The target is carbonic anhydrase from Nitrososphaera.

Target sequence: MSFKFGTAINCIDGRTQQRVIDYMVQNHDVDGVDMITFPGADGMFSSQERAVEVELARRAVSISVERHNSKVIAVVGHHDCAGNPVDKERHYMHIRRAVEKVQSWGLPTRIIGLYVNDEWQIEQVSQILLT

Starting minibinder: SSPEANRLFDEIDRIMDQLPAQGSAGDRAQKKDMLAAFARYLVTKDVEELKRAIARGKAQLAQ

Structure prediction before any mutation:
């Protein structure tokens, strides 16, 4: 049996990453997660000043998909995020916008949006299935 | 998304930055309204949803 990869575009915040990995392993049929991190990663996609970071994320995600055959791409926001200090409703909007932008990359992999809430539990915000 | 839709998304974010979390009932209702318009846009792809929400948000900020 081969190792099954997922991909996550996640905040650098160390409180979140293992929780996201565990959720994806338990719920999305993967054995491990390529973790691609930026400060406030969900809000990054909504900031024109961060276009270079978005391009770096695209390149890293493309490698994860093309070389590791990643089964799912997650875009992750979280409570108490220093790099994107907005409320939960704004995080949900940023995550959904980010998922739409990741979809525009045309990769053959399903995409989910995740939020790490104020109890440090994962909520699924959205999903784009392969069509 | 189109360049127009992306510009409208940016405007929504700007207005949301200015609506206080602990604001009036009108501020809170407008925040929900803008989030709902964004959600409808994702289904319909109708940019007029975004434009109308922006106009309402600007009116709320002027109060």
């Amino acid at each position: 049996m081969s190792f099954k990869f997922g991909t996550a575009i996640n905040c650098i915040d160390g409180r979140t990453q293992q929780r996201v990995i565990d959720y994806m392993v338990q719920n999305h049929d993967v054995d491990g997660v390529d973790m691609i991190t930026f400060p406030g990663a969900d809000g990054m996609f909504s900031s024109q000043e961060r276009a270079v970071e978005v391009e770096l994320a695209r390149r890293a995600v493309s490698i994860s998909v093309e070389r590791h055959n990643s089964k799912v791409i997650a875009v992750v926001g979280h409570h108490d995020c220093a790099g994107n200090p907005v409320d939960k409703e704004r995080h949900y909007m940023h995550i959904r916008r980010a998922v739409e932008k990741v979809q525009s990359w045309g990769l053959p992999t399903r995409i989910i949006g995740l939020y790490v809430n104020d109890e440090w539990q994962i909520e699924q915000v959205s999903q784009i299935l392969l069509t | 998304s189109s360049p127009e839709a992306n510009r409208l998304f940016d405007e929504i974010d700007r207005i949301m930055d200015q609506l206080p979390a602990q604001g009036s009932a009108g501020d809170r209702a407008q925040k929900k309204d803008m989030l709902a318009a964004f959600a409808r846009y994702l289904v319909t792809k109708d940019v007029e949803e975004l434009k109308r929400a922006i106009a309402r948000g600007k009116a709320q900020l002027a109060q």

All structures and outcomes described here were predicted by computation, not measured.

## Mutant 1: A39D

The binder's Ala39, in helix 2, had no lasting contact with the target. A39D gave a better predicted binder and became the baseline. The aspartate lay against the target's Arg96 and formed a salt bridge with it, so pairing that positive charge probably explained the gain.

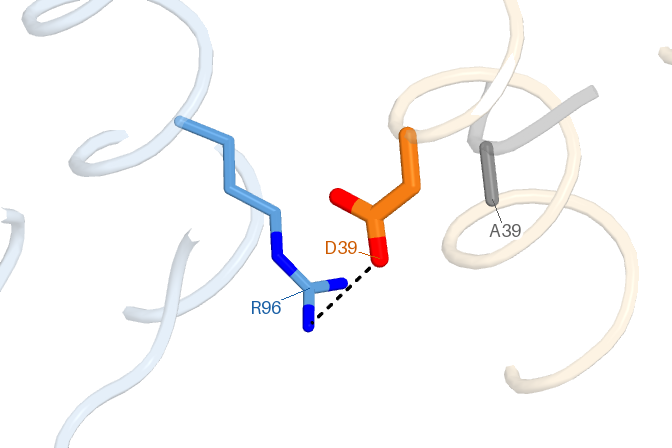
A39D beside Arg96, with the old side chain gray, the new one orange and target residues blue. Each close-up shows one of several predicted models, with close polar atoms joined by dashes; only those that persist from model to model count as bonds in the text.

## Mutant 2: K31Y

Lys31, in the binder's helix 2, formed a salt bridge with the target's Asp87 and touched Glu89. Relative to the baseline, K31Y made a far poorer predicted binder. No reliable binding pose emerged, leaving no contacts to interpret. A rigid ring may have suited this acidic patch less than a flexible, positive chain.

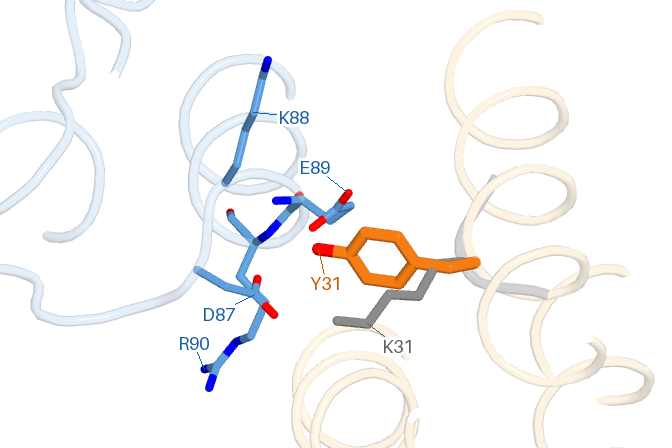
K31Y laid onto the baseline pose, near the target's Asp87, Lys88, Glu89 and Arg90.

## Mutant 3: S1Y and V43I

The binder's N-terminal Ser1 hydrogen-bonded to the target's Glu100, while Val43, in helix 2, only grazed the target's Gln127. In silico, the double mutant's affinity declined relative to the baseline. Tyr1 rested against Glu100 without the hydrogen bond, and Ile43 made no consistent contact. The lost bond may have mattered, but neither mutation was tested alone.

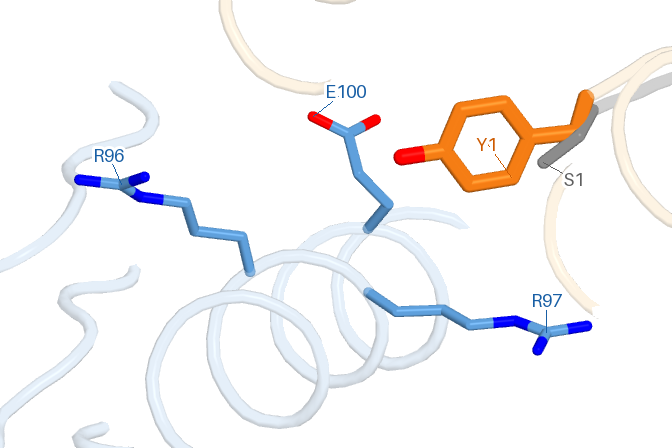
S1Y near the target's Arg96, Arg97 and Glu100, with the old binder laid onto the new pose.

## Mutant 4: K31H and K45A

Binder Lys31 met the target's Asp87 and Glu89, and Lys45, in the loop after helix 2, hydrogen-bonded to the target's Gln103. Together, K31H and K45A appeared to compromise predicted binding. His31 hydrogen-bonded to Asp87 and touched the target's Arg90, while Ala45 held no contact. Losing either the salt bridge at position 31 or the bond to Gln103 could have been responsible.

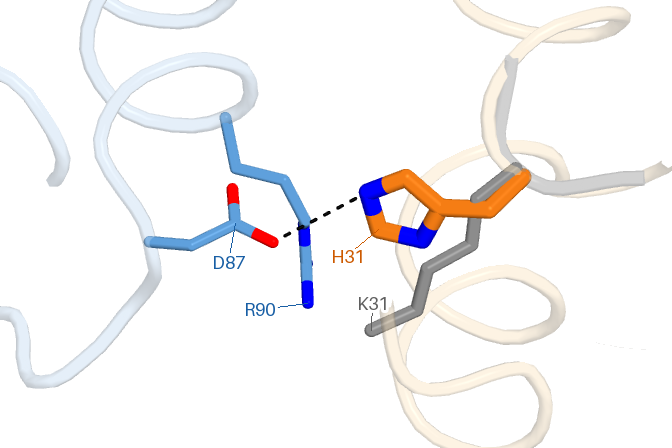
K31H with the target's Asp87 and Arg90, the old binder laid onto the new pose.

## Mutant 5: I12F

Ile12, in the binder's helix 1, sat against the target's Met93. I12F gave a worse predicted binder. The ring still reached Met93, but binder Met16 lost the target's Glu89 and Met93, and binder Asp10 lost its salt bridge to the target's Arg97. The extra bulk probably disturbed its neighbors.

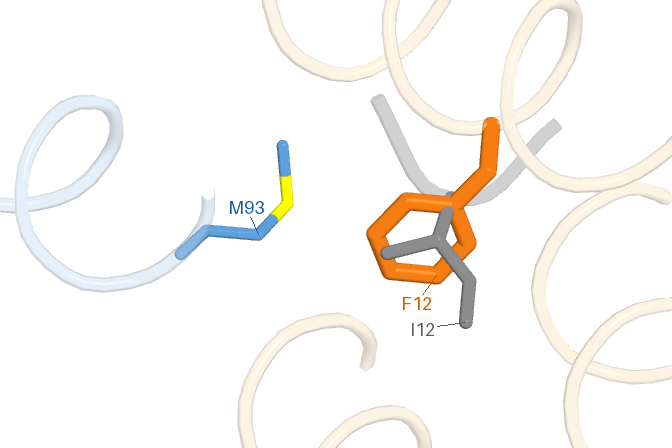
I12F beside the target's Met93.

## Mutant 6: F38Q

The binder's Phe38, in helix 2, covered the target's Met93, Arg96 and Arg97. Against the baseline, F38Q was predicted to bind far more poorly. The mutant could not be placed on the target with confidence. A polar amide was probably no substitute for a ring lying across methionine and the hydrocarbon stems of two arginines.

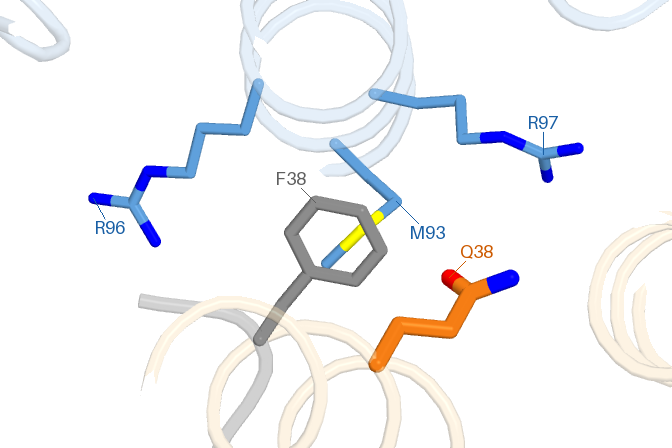
F38Q with the target's Met93, Arg96 and Arg97.

## Mutant 7: M16F

Met16, in the binder's helix 1, touched the target's Glu89, Arg90 and Met93. With M16F, computed affinity improved greatly, and this mutant, which retained A39D, became the baseline. Phe16 kept the same three partners, and binder Leu42 gained a backbone hydrogen bond with the target's Gln103. A broad, rigid ring likely filled the site better than flexible methionine.

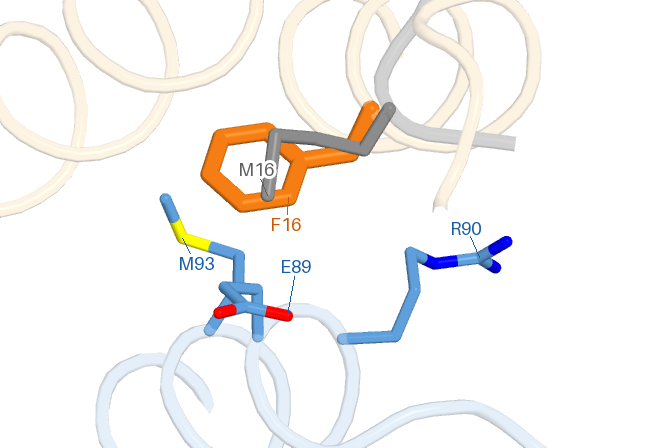
M16F against the target's Glu89, Arg90 and Met93.

## Mutant 8: F38V

In this baseline, binder Phe38 reached the target's Glu100 as well as Met93, Arg96 and Arg97. F38V appeared to weaken binding in the model. Valine kept only Met93, the pose shifted, and the binder's helix 1 picked up contacts with the target's Gln48. Hydrophobic character was apparently insufficient without the ring's reach.

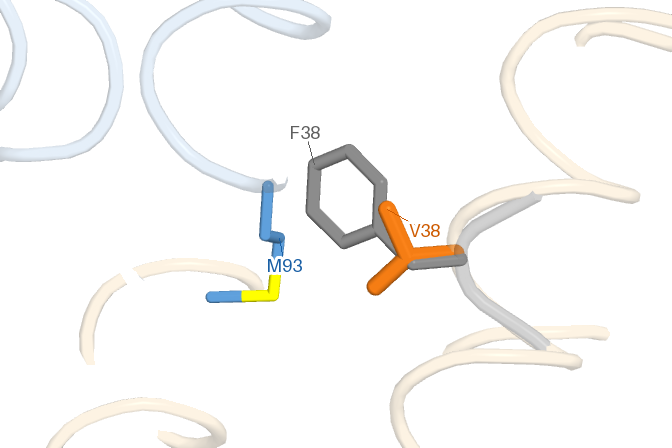
F38V beside the target's Met93, with the old binder laid onto the new pose.

## Mutant 9: D39Q

The binder's Asp39 lay against the target's Arg96 in a salt bridge. D39Q gave a much worse predicted binder. Glutamine still touched and hydrogen-bonded to Arg96, and also reached the target's Ser126, but the ion pair was gone. Together with the alanine comparison, this suggested that negative charge was what counted here.

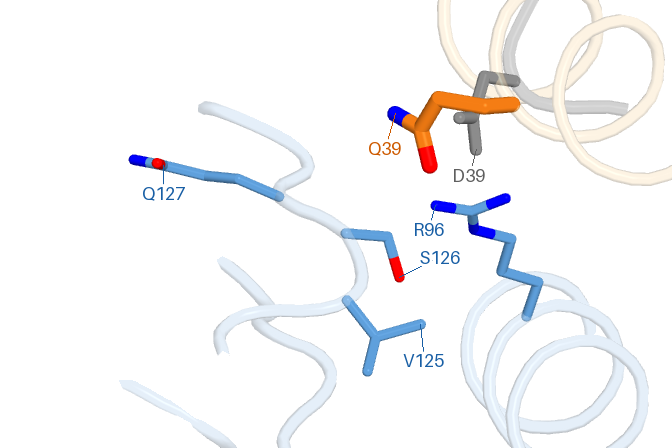
D39Q with the target's Arg96, Val125, Ser126 and Gln127.

## Mutant 10: L35K

Leu35, in the binder's helix 2, nestled against the target's Tyr92, Met93 and Arg96. Compared with the baseline, L35K made a far poorer predicted binder. Lysine retained only Arg96. The likely cost was giving up hydrophobic packing while bringing a positive charge toward an arginine.

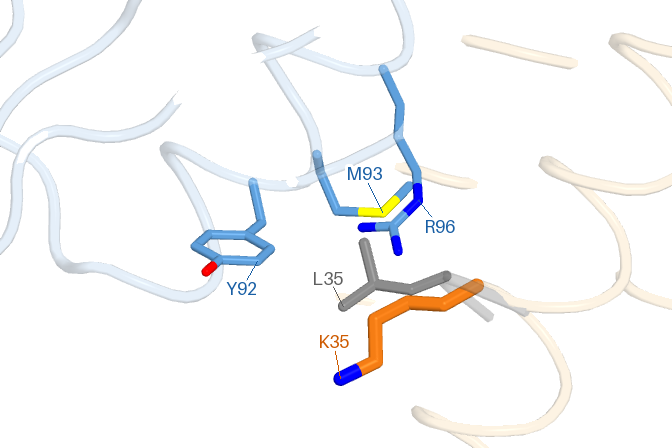
L35K near the target's Tyr92, Met93 and Arg96.

## Mutant 11: L8F and D13E

Both positions lay in the binder's helix 1: Leu8 had no regular target contact, and Asp13 formed a salt bridge with the target's Arg97. In silico, the double mutant's affinity improved, and both mutations joined the baseline. Glu13 kept the salt bridge, hydrogen-bonded to the target's Ser46 and His94, and touched Met93. Phe8 stayed off the interface. Glutamate's longer reach was a plausible explanation, although an indirect contribution from L8F could not be excluded.

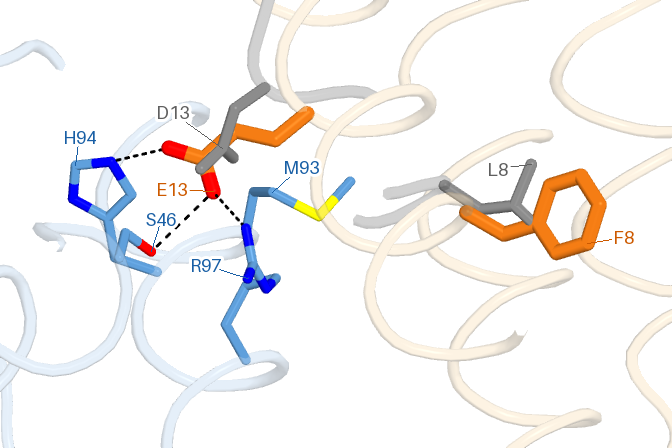
The L8F and D13E mutant, with the target's Ser46, Met93, His94 and Arg97.

## Mutant 12: D10L

Asp10, in the binder's helix 1, also formed a salt bridge with the target's Arg97. D10L appeared to compromise predicted binding. Leucine merely brushed the target's Gln48, and binder Glu13 lost the target's Met93 and His94. The mutation seemingly removed a useful charge pair and offered little packing in return.

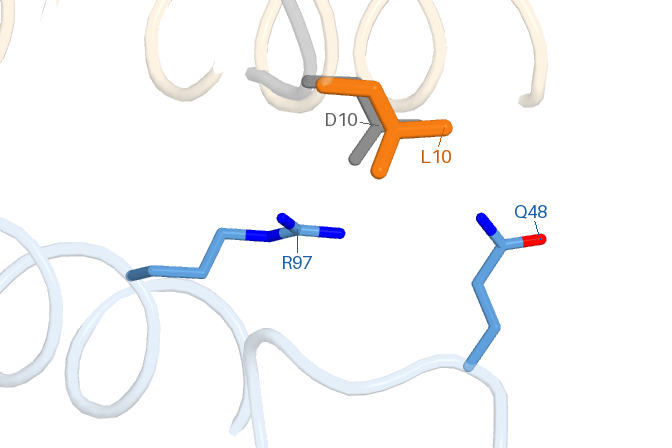
D10L near the target's Gln48 and Arg97.

## Mutant 13: F38Y

Binder Phe38 spanned the target's Met93, Arg96, Arg97 and Glu100. F38Y gave a much worse predicted binder. Tyrosine kept the first three but lost Glu100, and binder Glu13 lost its hydrogen bond to the target's His94. These modest changes did not fully explain the drop, though the site may have had little room for a hydroxyl.

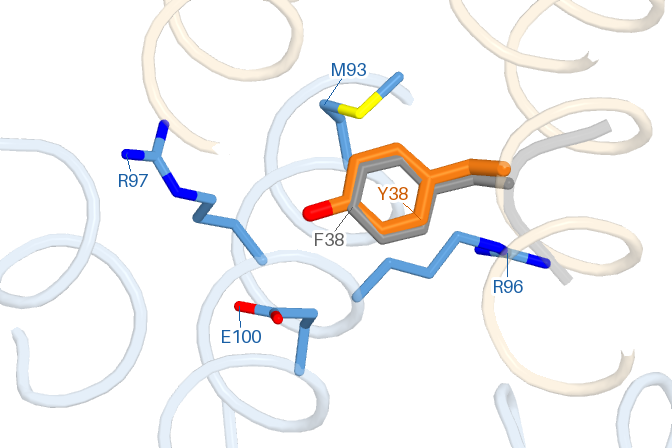
F38Y with the target's Met93, Arg96, Arg97 and Glu100.

## Mutant 14: L35R

The binder's Leu35 touched the target's Tyr92, Met93 and Arg96, and shared a backbone hydrogen bond with Arg96. Relative to the baseline, L35R was expected to bind far more weakly. Arginine kept Tyr92 and formed a salt bridge with the target's Glu89, but lost Met93 and placed its charge close to Arg96. As with lysine, lost packing and repulsion probably outweighed any gain.

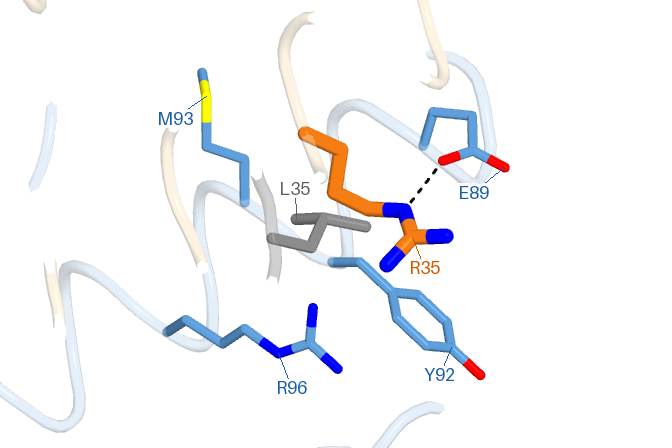
L35R among the target's Glu89, Tyr92, Met93 and Arg96.

## Mutant 15: A5I and E11L

Neither Ala5 nor Glu11, both in the binder's helix 1, touched the target consistently. With A5I and E11L, computed affinity fell below the baseline. The new side chains also stayed clear of the target, yet binder Glu13 lost the target's Met93 and His94. Any effect was presumably indirect, and the contacts did not reveal which mutation caused it.

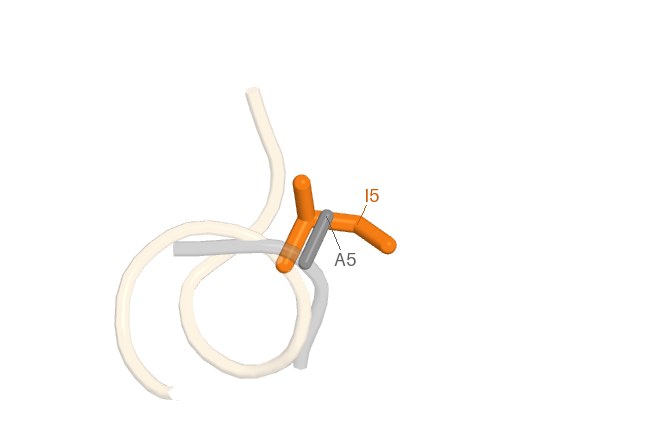
A5I, with no target residue close enough to be drawn.

## Mutant 16: E13D and F38V

Binder Glu13 engaged the target's Ser46, Met93, His94 and Arg97, while Phe38 covered Met93, Arg96, Arg97 and Glu100. Combined, E13D and F38V appeared to compromise predicted binding severely. The pose shifted: Asp13 paired with the target's Arg90 and kept His94 but lost its other partners, and Val38 held only Met93. F38V alone had cost less on an earlier baseline, which hinted that shortening residue 13 added to the loss without proving it.

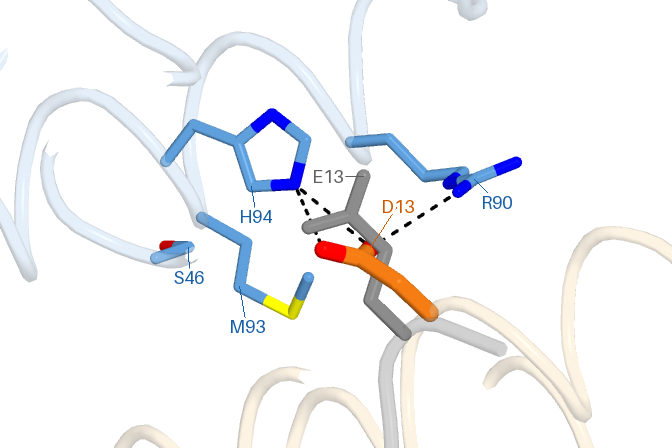
E13D with the target's Ser46, Arg90, Met93 and His94, the old binder laid onto the new pose.

## Mutant 17: K31Y

By now the binder's Lys31 touched the target's Glu89 without a salt bridge to Asp87. On this baseline, K31Y gave a far worse predicted binder. Again no dependable pose was found. A broken salt bridge could not account for both results, so a poor fit of tyrosine seemed more likely.

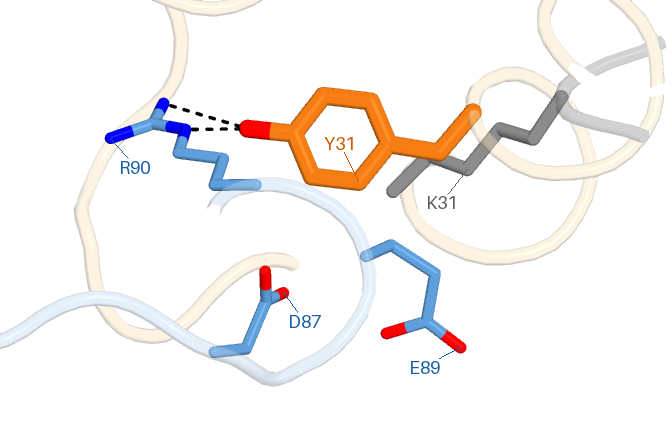
K31Y near the target's Asp87, Glu89 and Arg90.

## The best design

The best design was mutant 11, carrying L8F, D13E, M16F and A39D. It was predicted to bind far better than the starting minibinder, with a confidently modelled interface.

Final sequence: SSPEANRFFDEIERIFDQLPAQGSAGDRAQKKDMLAAFDRYLVTKDVEELKRAIARGKAQLAQ

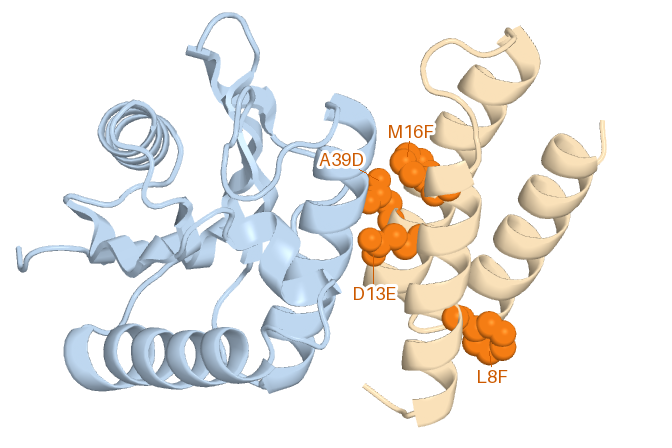
The whole final complex, with the target pale blue, the binder pale orange and the side chains that differ from the start as orange spheres.

## What the predictions favored

The predictions favored hydrophobic side chains around Met93 on the target helix running from Glu89 to Ser104. Binder Phe16, Leu35 and Phe38 supplied them. Position 38 was demanding, with glutamine, valine and tyrosine all falling short of phenylalanine.

Around this core, the models preferred acids facing the target's arginines: binder Asp39 for Arg96, and Asp10 and probably glutamate at 13 for Arg97. Binder Asp17 paired with the target's Arg90, though it was never varied. At the edges, the binder's Ser1, Lys31 and Lys45 were reasonable to keep, but the evidence for Ser1 and Lys45 came only from double mutants.

The predictions argued against positive charge at binder position 35, neutral side chains at 10 or 39, phenylalanine at 12 and tyrosine at 31.